# Mutants of a minibinder against a HicB-like antitoxin

The target is a bacterial protein containing a HicB-like antitoxin domain of a toxin-antitoxin system.

Target sequence: MDIYYAIFSPDDDGWSVRFPDALSVNTCGETVEKSLEMAVDALSAIMVLGRKGREYEAPRPYVEIRKEAKQGELIFPVLPSEKAMDEYRPKKRINVMIPVDLLERVNEYVKTQEGLDRSRFICGAVERVLG

Starting binder sequence: EIITQYYFFRFKGRKYILLAYESEDPSKPLFSIYDVEEGRKVKDKVDLKELEKFLKRKGWMKLNDTVQ

Predicted starting complex, target first:
């Protein structure tokens, strides 16, 4: 995964975010920190939802991107997050039968793990087997 | 219909995507709102008037600046 440079433009309530190399992507935040979180999420999403050569292009280096920033704008390197990309993968709801005792073990385990739910746990287990 | 713009935002802690489409009539763009956590669209290919009503009901003032 390659770094994309984002340009943060100040506005009344914070920052608007654009990517010169992914012009279809738009987001914002009230602070620089929140805007960076949103930038990581939006870039990660477009890597899954979009196509190279359409929604985004190959990233250009900083020295080229800085020429597109105006006075008062900030530039940040942004790397896609595998965790965020997984969130945007297409998903389907299914019904399965699971032994009650096994399901109880799953429920207890995911309670102890920050940011984990049953769906993520099951998908992770399936991926470990299928590789 | 081809999606031309993606607007990523949060509203009351939930993640959404506003999708802008190029329609056959470029003076009449269409929009969808996708609820990321639910994995489905809560509005699908609605016109600007309907989008504005929905945003006004939801109180999304910041998004008006983004859509422009």

Nothing here is measured experimentally; all structures and effects on binding are computed predictions.

## Gly39Gln

Gly39, in the binder's fourth strand, makes no stable contact with the target. When Gly39Gln is modeled, the complex is stabilized. The glutamine hydrogen-bonds to the backbone of target Arg89 and Lys91 and rests against Pro90. Its amide probably anchors a loop that glycine cannot reach, outweighing the loss of contacts from binder Ile17 to target Tyr88 and from binder Lys62 to target Asp11. This mutant becomes the parent sequence.

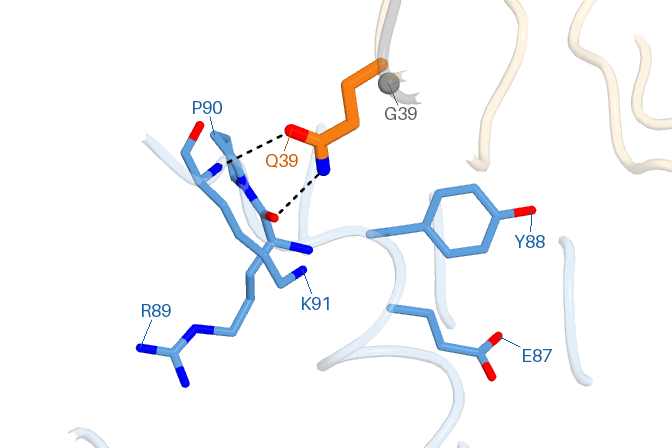
Gly39Gln beside target residues Glu87 to Lys91, with the old side chain in gray, the new one in orange and the target residues in blue. Only one of the repeated predictions is pictured each time, with dashes for its possible hydrogen bonds; the text counts only contacts that most of the models share.

## Phe9His/Lys15Tyr

Binder Phe9 grazes target Met38, while Lys15, in the second strand, forms salt bridges with target Asp41 and Glu87. In the model, Phe9His/Lys15Tyr renders the binder far less sticky toward the target. No reliable binding mode emerges. Tyrosine cannot supply the positive charge that complements the two carboxylates, a plausible cause, although His9 may contribute. The parent sequence is kept.

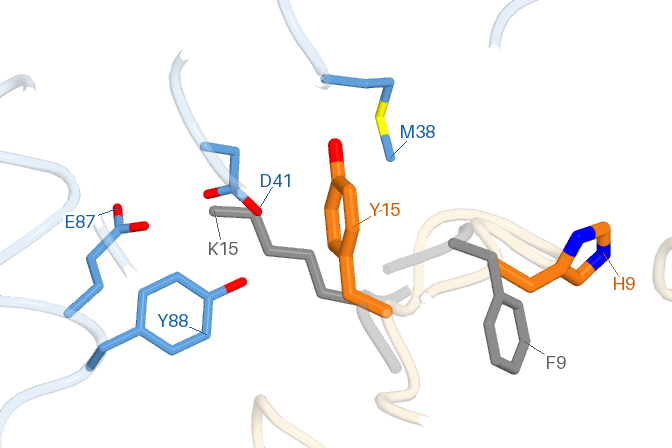
Phe9His/Lys15Tyr superimposed on the parent pose, with target Met38, Asp41, Glu87 and Tyr88.

## Ile2Ala/Tyr7Ala

Binder Ile2, in a loop, brushes target Arg54, and Tyr7, in the first strand, lies against target Asn26. The likely effect of Ile2Ala/Tyr7Ala is that predicted binding gets much weaker. Ala2 has no persistent contact, Ala7 hardly reaches Asn26, and binder Gln39 loses its hydrogen bonds to the target backbone. The aromatic ring may buttress the neighboring strand pairing with the target, but the two truncations are not tested separately. Neither is retained.

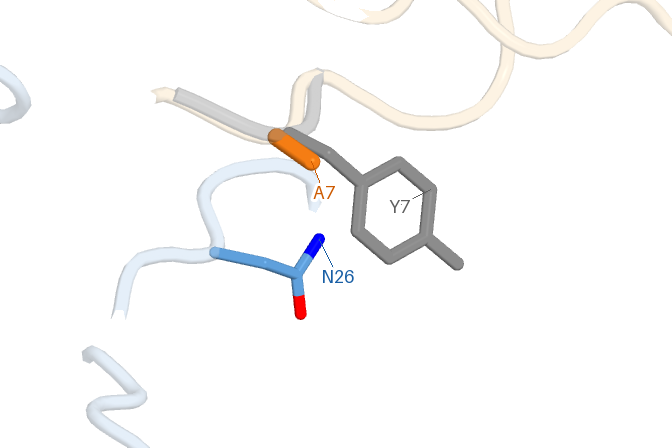
Tyr7Ala beside target Asn26.

## Tyr7Arg/Phe8Arg

Binder Tyr7 contacts target Asn26. Its neighbor Phe8 sits among target Val25, Ala42, Ala45 and Tyr88, while its backbone hydrogen-bonds to Asn26 and Thr27. There is reason to expect that Tyr7Arg/Phe8Arg makes binding much weaker. The binder cannot be placed with confidence, possibly because a charged side chain at position 8 is costly to bury in a largely nonpolar pocket. The parent sequence stands.

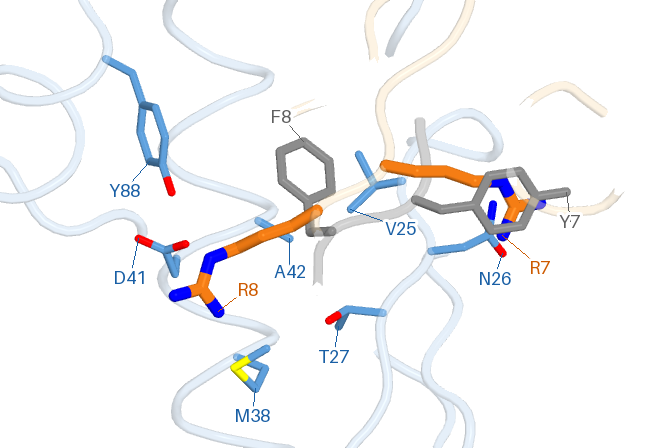
Tyr7Arg/Phe8Arg with target Val25, Asn26, Thr27, Ala42 and Tyr88.

## Arg10Lys/Glu37Lys

Arg10, in the binder's first strand, leans on target Met38, and the binder loop residue Glu37 has no stable partner on the target. The prediction for Arg10Lys/Glu37Lys: a better binder. Lys10 keeps the Met38 contact, Lys37 remains unengaged, and binder Lys62 gains a salt bridge with target Asp13. A more positive binder may suit the acidic residues of this site, though neither mutation can be credited alone. Both enter the parent sequence.

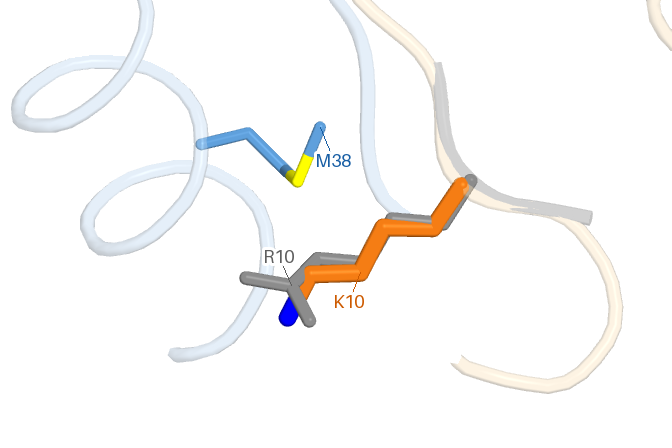
Arg10Lys beside target Met38.

## Tyr6Asn/Lys15Arg

Binder Tyr6 pairs its backbone with target Ser24 and Asn26 and lies against Ser24, Ile46 and Glu55. Binder Lys15 bridges target Asp41 and Glu87. When Tyr6Asn/Lys15Arg is modeled, the complex is strongly destabilized.

Asn6 preserves the backbone pairing and hydrogen-bonds to Ser24, but the ring's packing is gone. Arg15 keeps both salt bridges and also touches target Tyr88. Elsewhere, binder Gln5, Gln39 and Lys62 lose contacts, and binder Asp65 approaches the like-charged target Asp13. Because the charge pairing at position 15 survives, the missing ring is the more plausible cause. Neither mutation is kept.

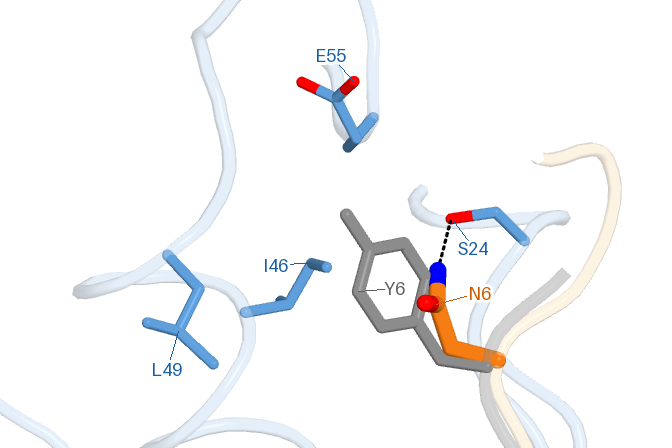
Tyr6Asn with target Ser24, Ile46, Leu49 and Glu55.

## Lys62Arg

Lys62, in the binder's second helix, forms a salt bridge with target Asp13. As computed, Lys62Arg leaves the binder about as sticky as before. Arg62 pairs with target Asp11 instead, hydrogen-bonds to the backbone of Asp13 and Trp15, and rests on Asp13 and Cys28. These added contacts bring no clear gain, perhaps because they largely replace interactions with water. The parent sequence retains Lys62.

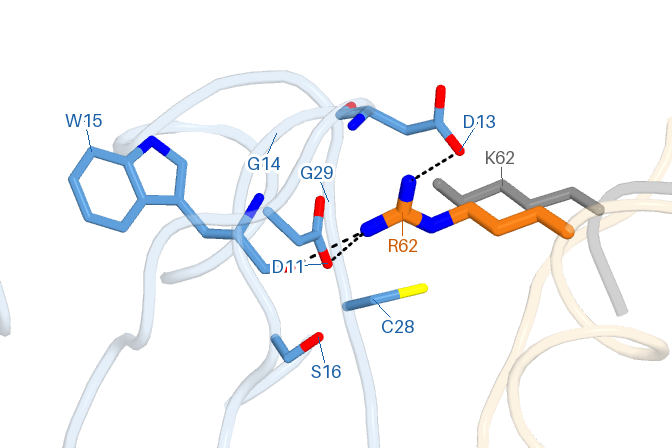
Lys62Arg with target Asp11, Asp13, Trp15 and Cys28.

## Gln39Lys

Binder Gln39 hydrogen-bonds to the backbone of target Arg89 and Lys91 and lies along Pro90 and Lys91. The likely effect of Gln39Lys is that modeled binding gets weaker. The lysine bonds to the backbone of target Glu87 instead and brings its charge near target Lys91. This basic loop appears to prefer a neutral amide, which can both donate and accept hydrogen bonds without repulsion. Gln39 stays.

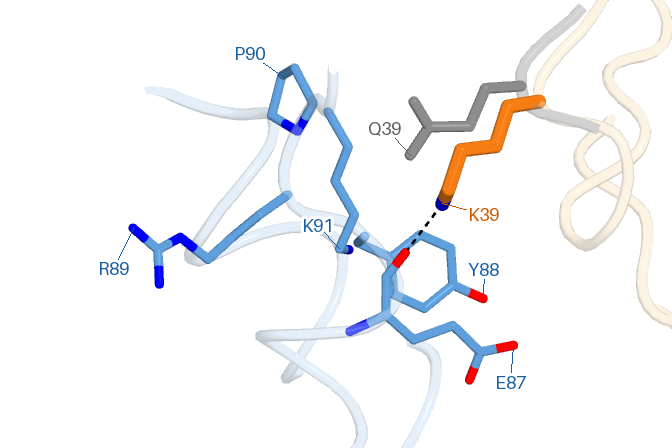
Gln39Lys beside target residues Glu87 to Lys91.

## Phe8Arg/Lys15Asn

Binder Phe8 occupies the pocket lined by target Val25, Ala42, Ala45 and Tyr88, and binder Lys15 pairs with target Asp41 and Glu87. There is reason to expect that Phe8Arg/Lys15Asn greatly weakens binding. The model finds no dependable arrangement of the complex. Adding a charge at a nonpolar site and removing one from an acidic site could each be responsible. The parent sequence is unchanged.

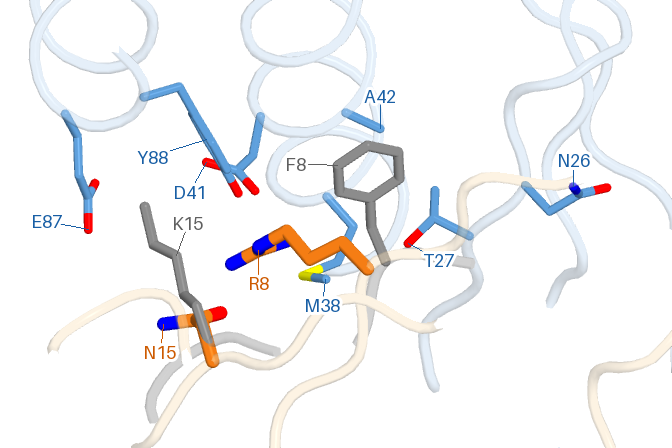
Phe8Arg/Lys15Asn overlaid on the parent pose, with target Asn26, Asp41, Ala42, Glu87 and Tyr88.

## Thr66Leu

Thr66, in the binder's second helix, has no lasting contact with the target. The computed result for Thr66Leu: essentially no change in binding. Leu66 just reaches target Ser16 and Cys28, and binder Lys62 settles against target Asp13. Such a glancing contact probably buries too little nonpolar surface to matter. The mutation is not carried forward.

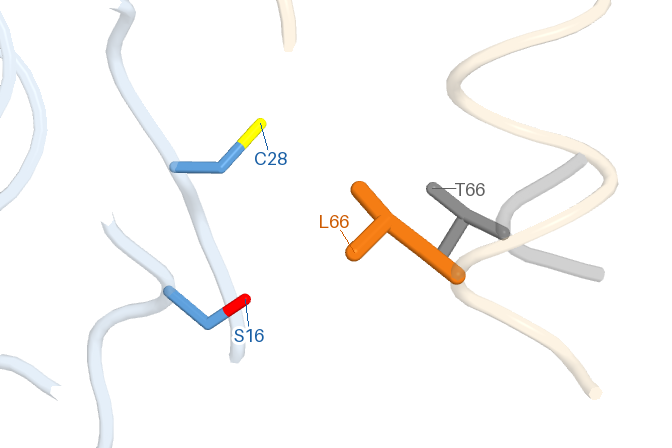
Thr66Leu with target Ser16 and Cys28.

## Glu38Lys

Glu38, in a binder loop, forms a salt bridge with target Arg93. When Glu38Lys is modeled, the stability of the complex is largely unaffected. Lys38 makes no regular contact with the target, so the original ion pair seems to contribute little, as is common for salt bridges open to solvent. The parent sequence keeps Glu38.

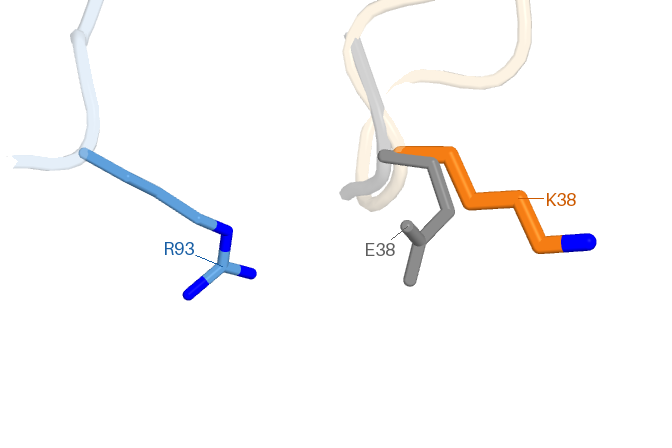
Glu38Lys beside target Arg93.

## Phe8Val/Lys15Asn

Binder Phe8 spans the space between target Val25, Ala42, Ala45 and Tyr88, while binder Lys15 engages target Asp41 and Glu87. Phe8Val/Lys15Asn is predicted to render the binder far less sticky. Its position on the target is uncertain. Valine is nonpolar but probably too short to fill the pocket, and asparagine cannot form salt bridges. Neither mutation is adopted.

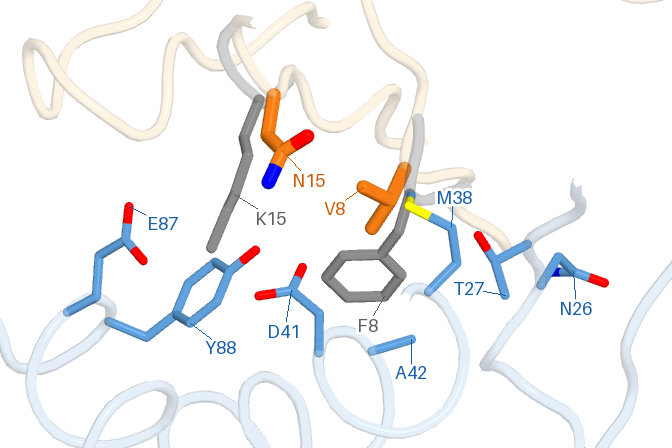
Phe8Val/Lys15Asn superimposed on the parent pose, with target Asn26, Asp41, Ala42, Glu87 and Tyr88.

## Gln5Ala/Phe8Tyr

In the binder's first strand, Gln5 touches target Ser24 and hydrogen-bonds to Asn26, and Phe8 fills the pocket beside target Ala42 and Ala45. The likely effect of Gln5Ala/Phe8Tyr, according to the model, is much weaker binding. No well-defined complex is obtained. The pocket may lack room or a polar partner for the tyrosine hydroxyl, but removal of the Gln5 hydrogen bond could also explain the result. The parent sequence is retained.

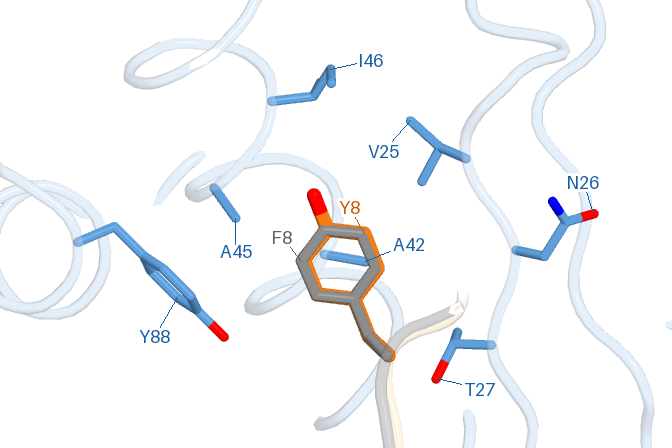
Phe8Tyr among target Val25, Ala42, Ala45, Ile46 and Tyr88.

## Ile2Leu

Ile2, near the binder's N terminus, makes only marginal contact with target Arg54. There is reason to expect that Ile2Leu makes binding neither appreciably stronger nor weaker. Leucine skims Arg54 in the same way, as might be expected of an isomer. The salt bridge between binder Lys62 and target Asp13 disappears without evident cost, suggesting that it is dispensable. Ile2 remains in the parent sequence.

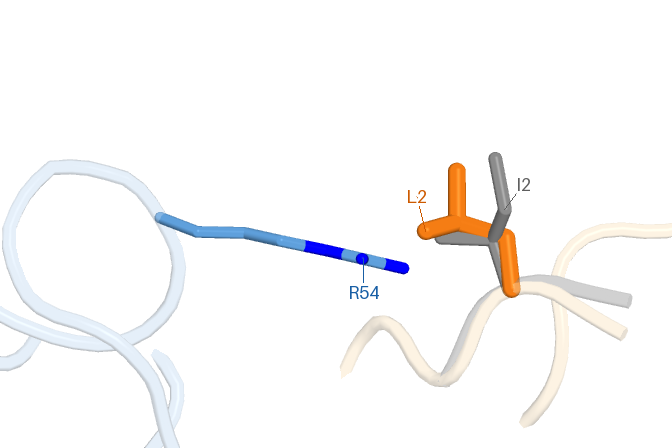
Ile2Leu beside target Arg54.

## Phe11Val/Leu55Ser

Neither Phe11, in the binder's first strand, nor Leu55, in its first helix, is in regular contact with the target. The prediction for Phe11Val/Leu55Ser: a better binder. Val11 and Ser55 do not engage the target either, so the contacts do not explain the gain. An indirect effect through the binder's own packing is possible. Both mutations join the parent sequence.

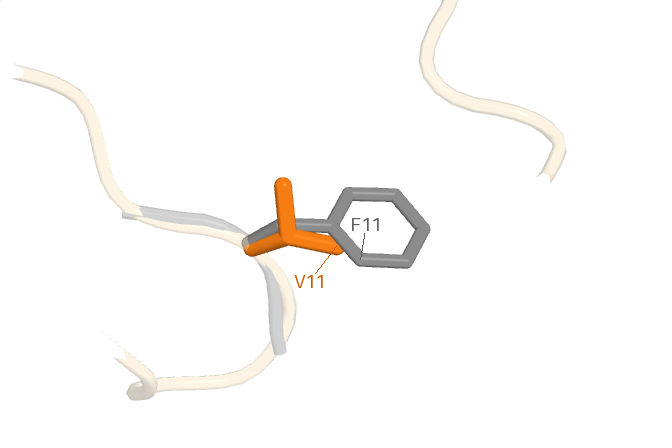
Phe11Val, with no target residue near enough to be drawn.

## Gln5Ile/Phe8Asp

Binder Gln5 contacts target Ser24 and Asn26, and binder Phe8 nestles against target Val25, Ala42, Ala45 and Tyr88. When Gln5Ile/Phe8Asp is modeled, the complex is severely destabilized. No trustworthy pose results. Aspartate would put a carboxylate in a nonpolar pocket near target Asp41, and isoleucine has no side-chain group to hydrogen-bond with Asn26, so both may contribute. Neither is carried forward.

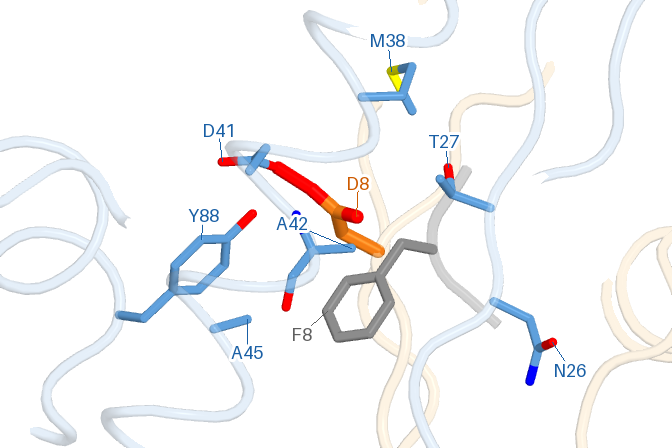
Phe8Asp with target Asn26, Asp41, Ala42, Ala45 and Tyr88.

## Tyr6Gln/Val36Trp

Binder Tyr6 lies against target Ser24, Ile46 and Glu55, and Val36, in a binder loop, touches target Tyr88. In the model, Tyr6Gln/Val36Trp renders the binder much less sticky. The binding geometry is unresolved. Glutamine, like asparagine, probably cannot replace the ring at position 6, and tryptophan may be too bulky beside Tyr88. The parent sequence is kept.

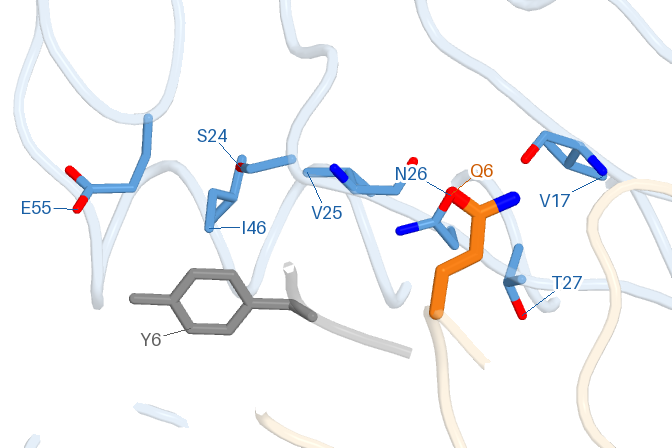
Tyr6Gln overlaid on the parent pose, with target Ser24, Asn26, Ile46 and Glu55.

## Arg10Lys/Phe11Val/Glu37Lys/Gly39Gln/Leu55Ser

The best design overall carries these five mutations. It is predicted to bind far better than the starting sequence, and its interface is modeled with confidence.

Final binder sequence: EIITQYYFFKVKGRKYILLAYESEDPSKPLFSIYDVKEQRKVKDKVDLKELEKFSKRKGWMKLNDTVQ

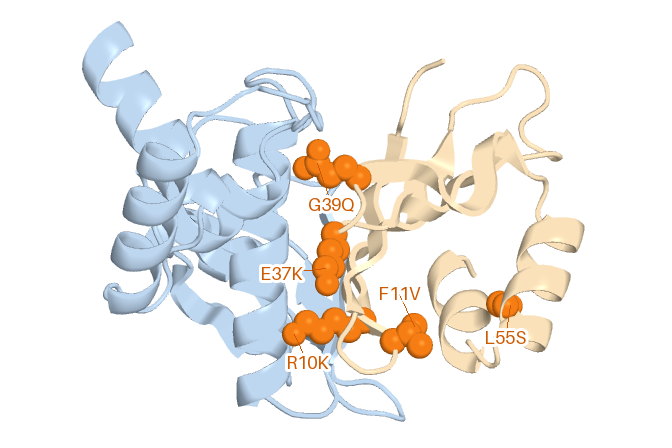
The whole final complex, with the target in pale blue, the binder in pale orange and the side chains that differ from the start as orange spheres.

The predictions favor a binder whose first strand pairs with the backbone of target Ser24 and Asn26. Along that strand, they favor phenylalanine at position 8 for the nonpolar pocket, tyrosine at position 6 against target Ile46 and Glu55, and Gln5 and Tyr7 beside target Asn26. A positive residue at binder position 15 complements target Asp41 and Glu87, and a compact nonpolar residue at position 36 meets target Tyr88. These preferences are inferred from contacts and double mutants. Single mutants support glutamine at binder position 39, where its neutral amide serves the target's Arg89 to Lys91 loop better than glycine or lysine.

The model also favors Lys10 with Lys37 and Val11 with Ser55 in the binder, for less certain reasons, and is largely indifferent to the single mutations tried at positions 2, 38, 62 and 66. The predictions argue against replacing Phe8, especially with a charged residue, removing the rings at positions 6 and 7, neutralizing position 15, or placing a positive charge at position 39 next to target Lys91.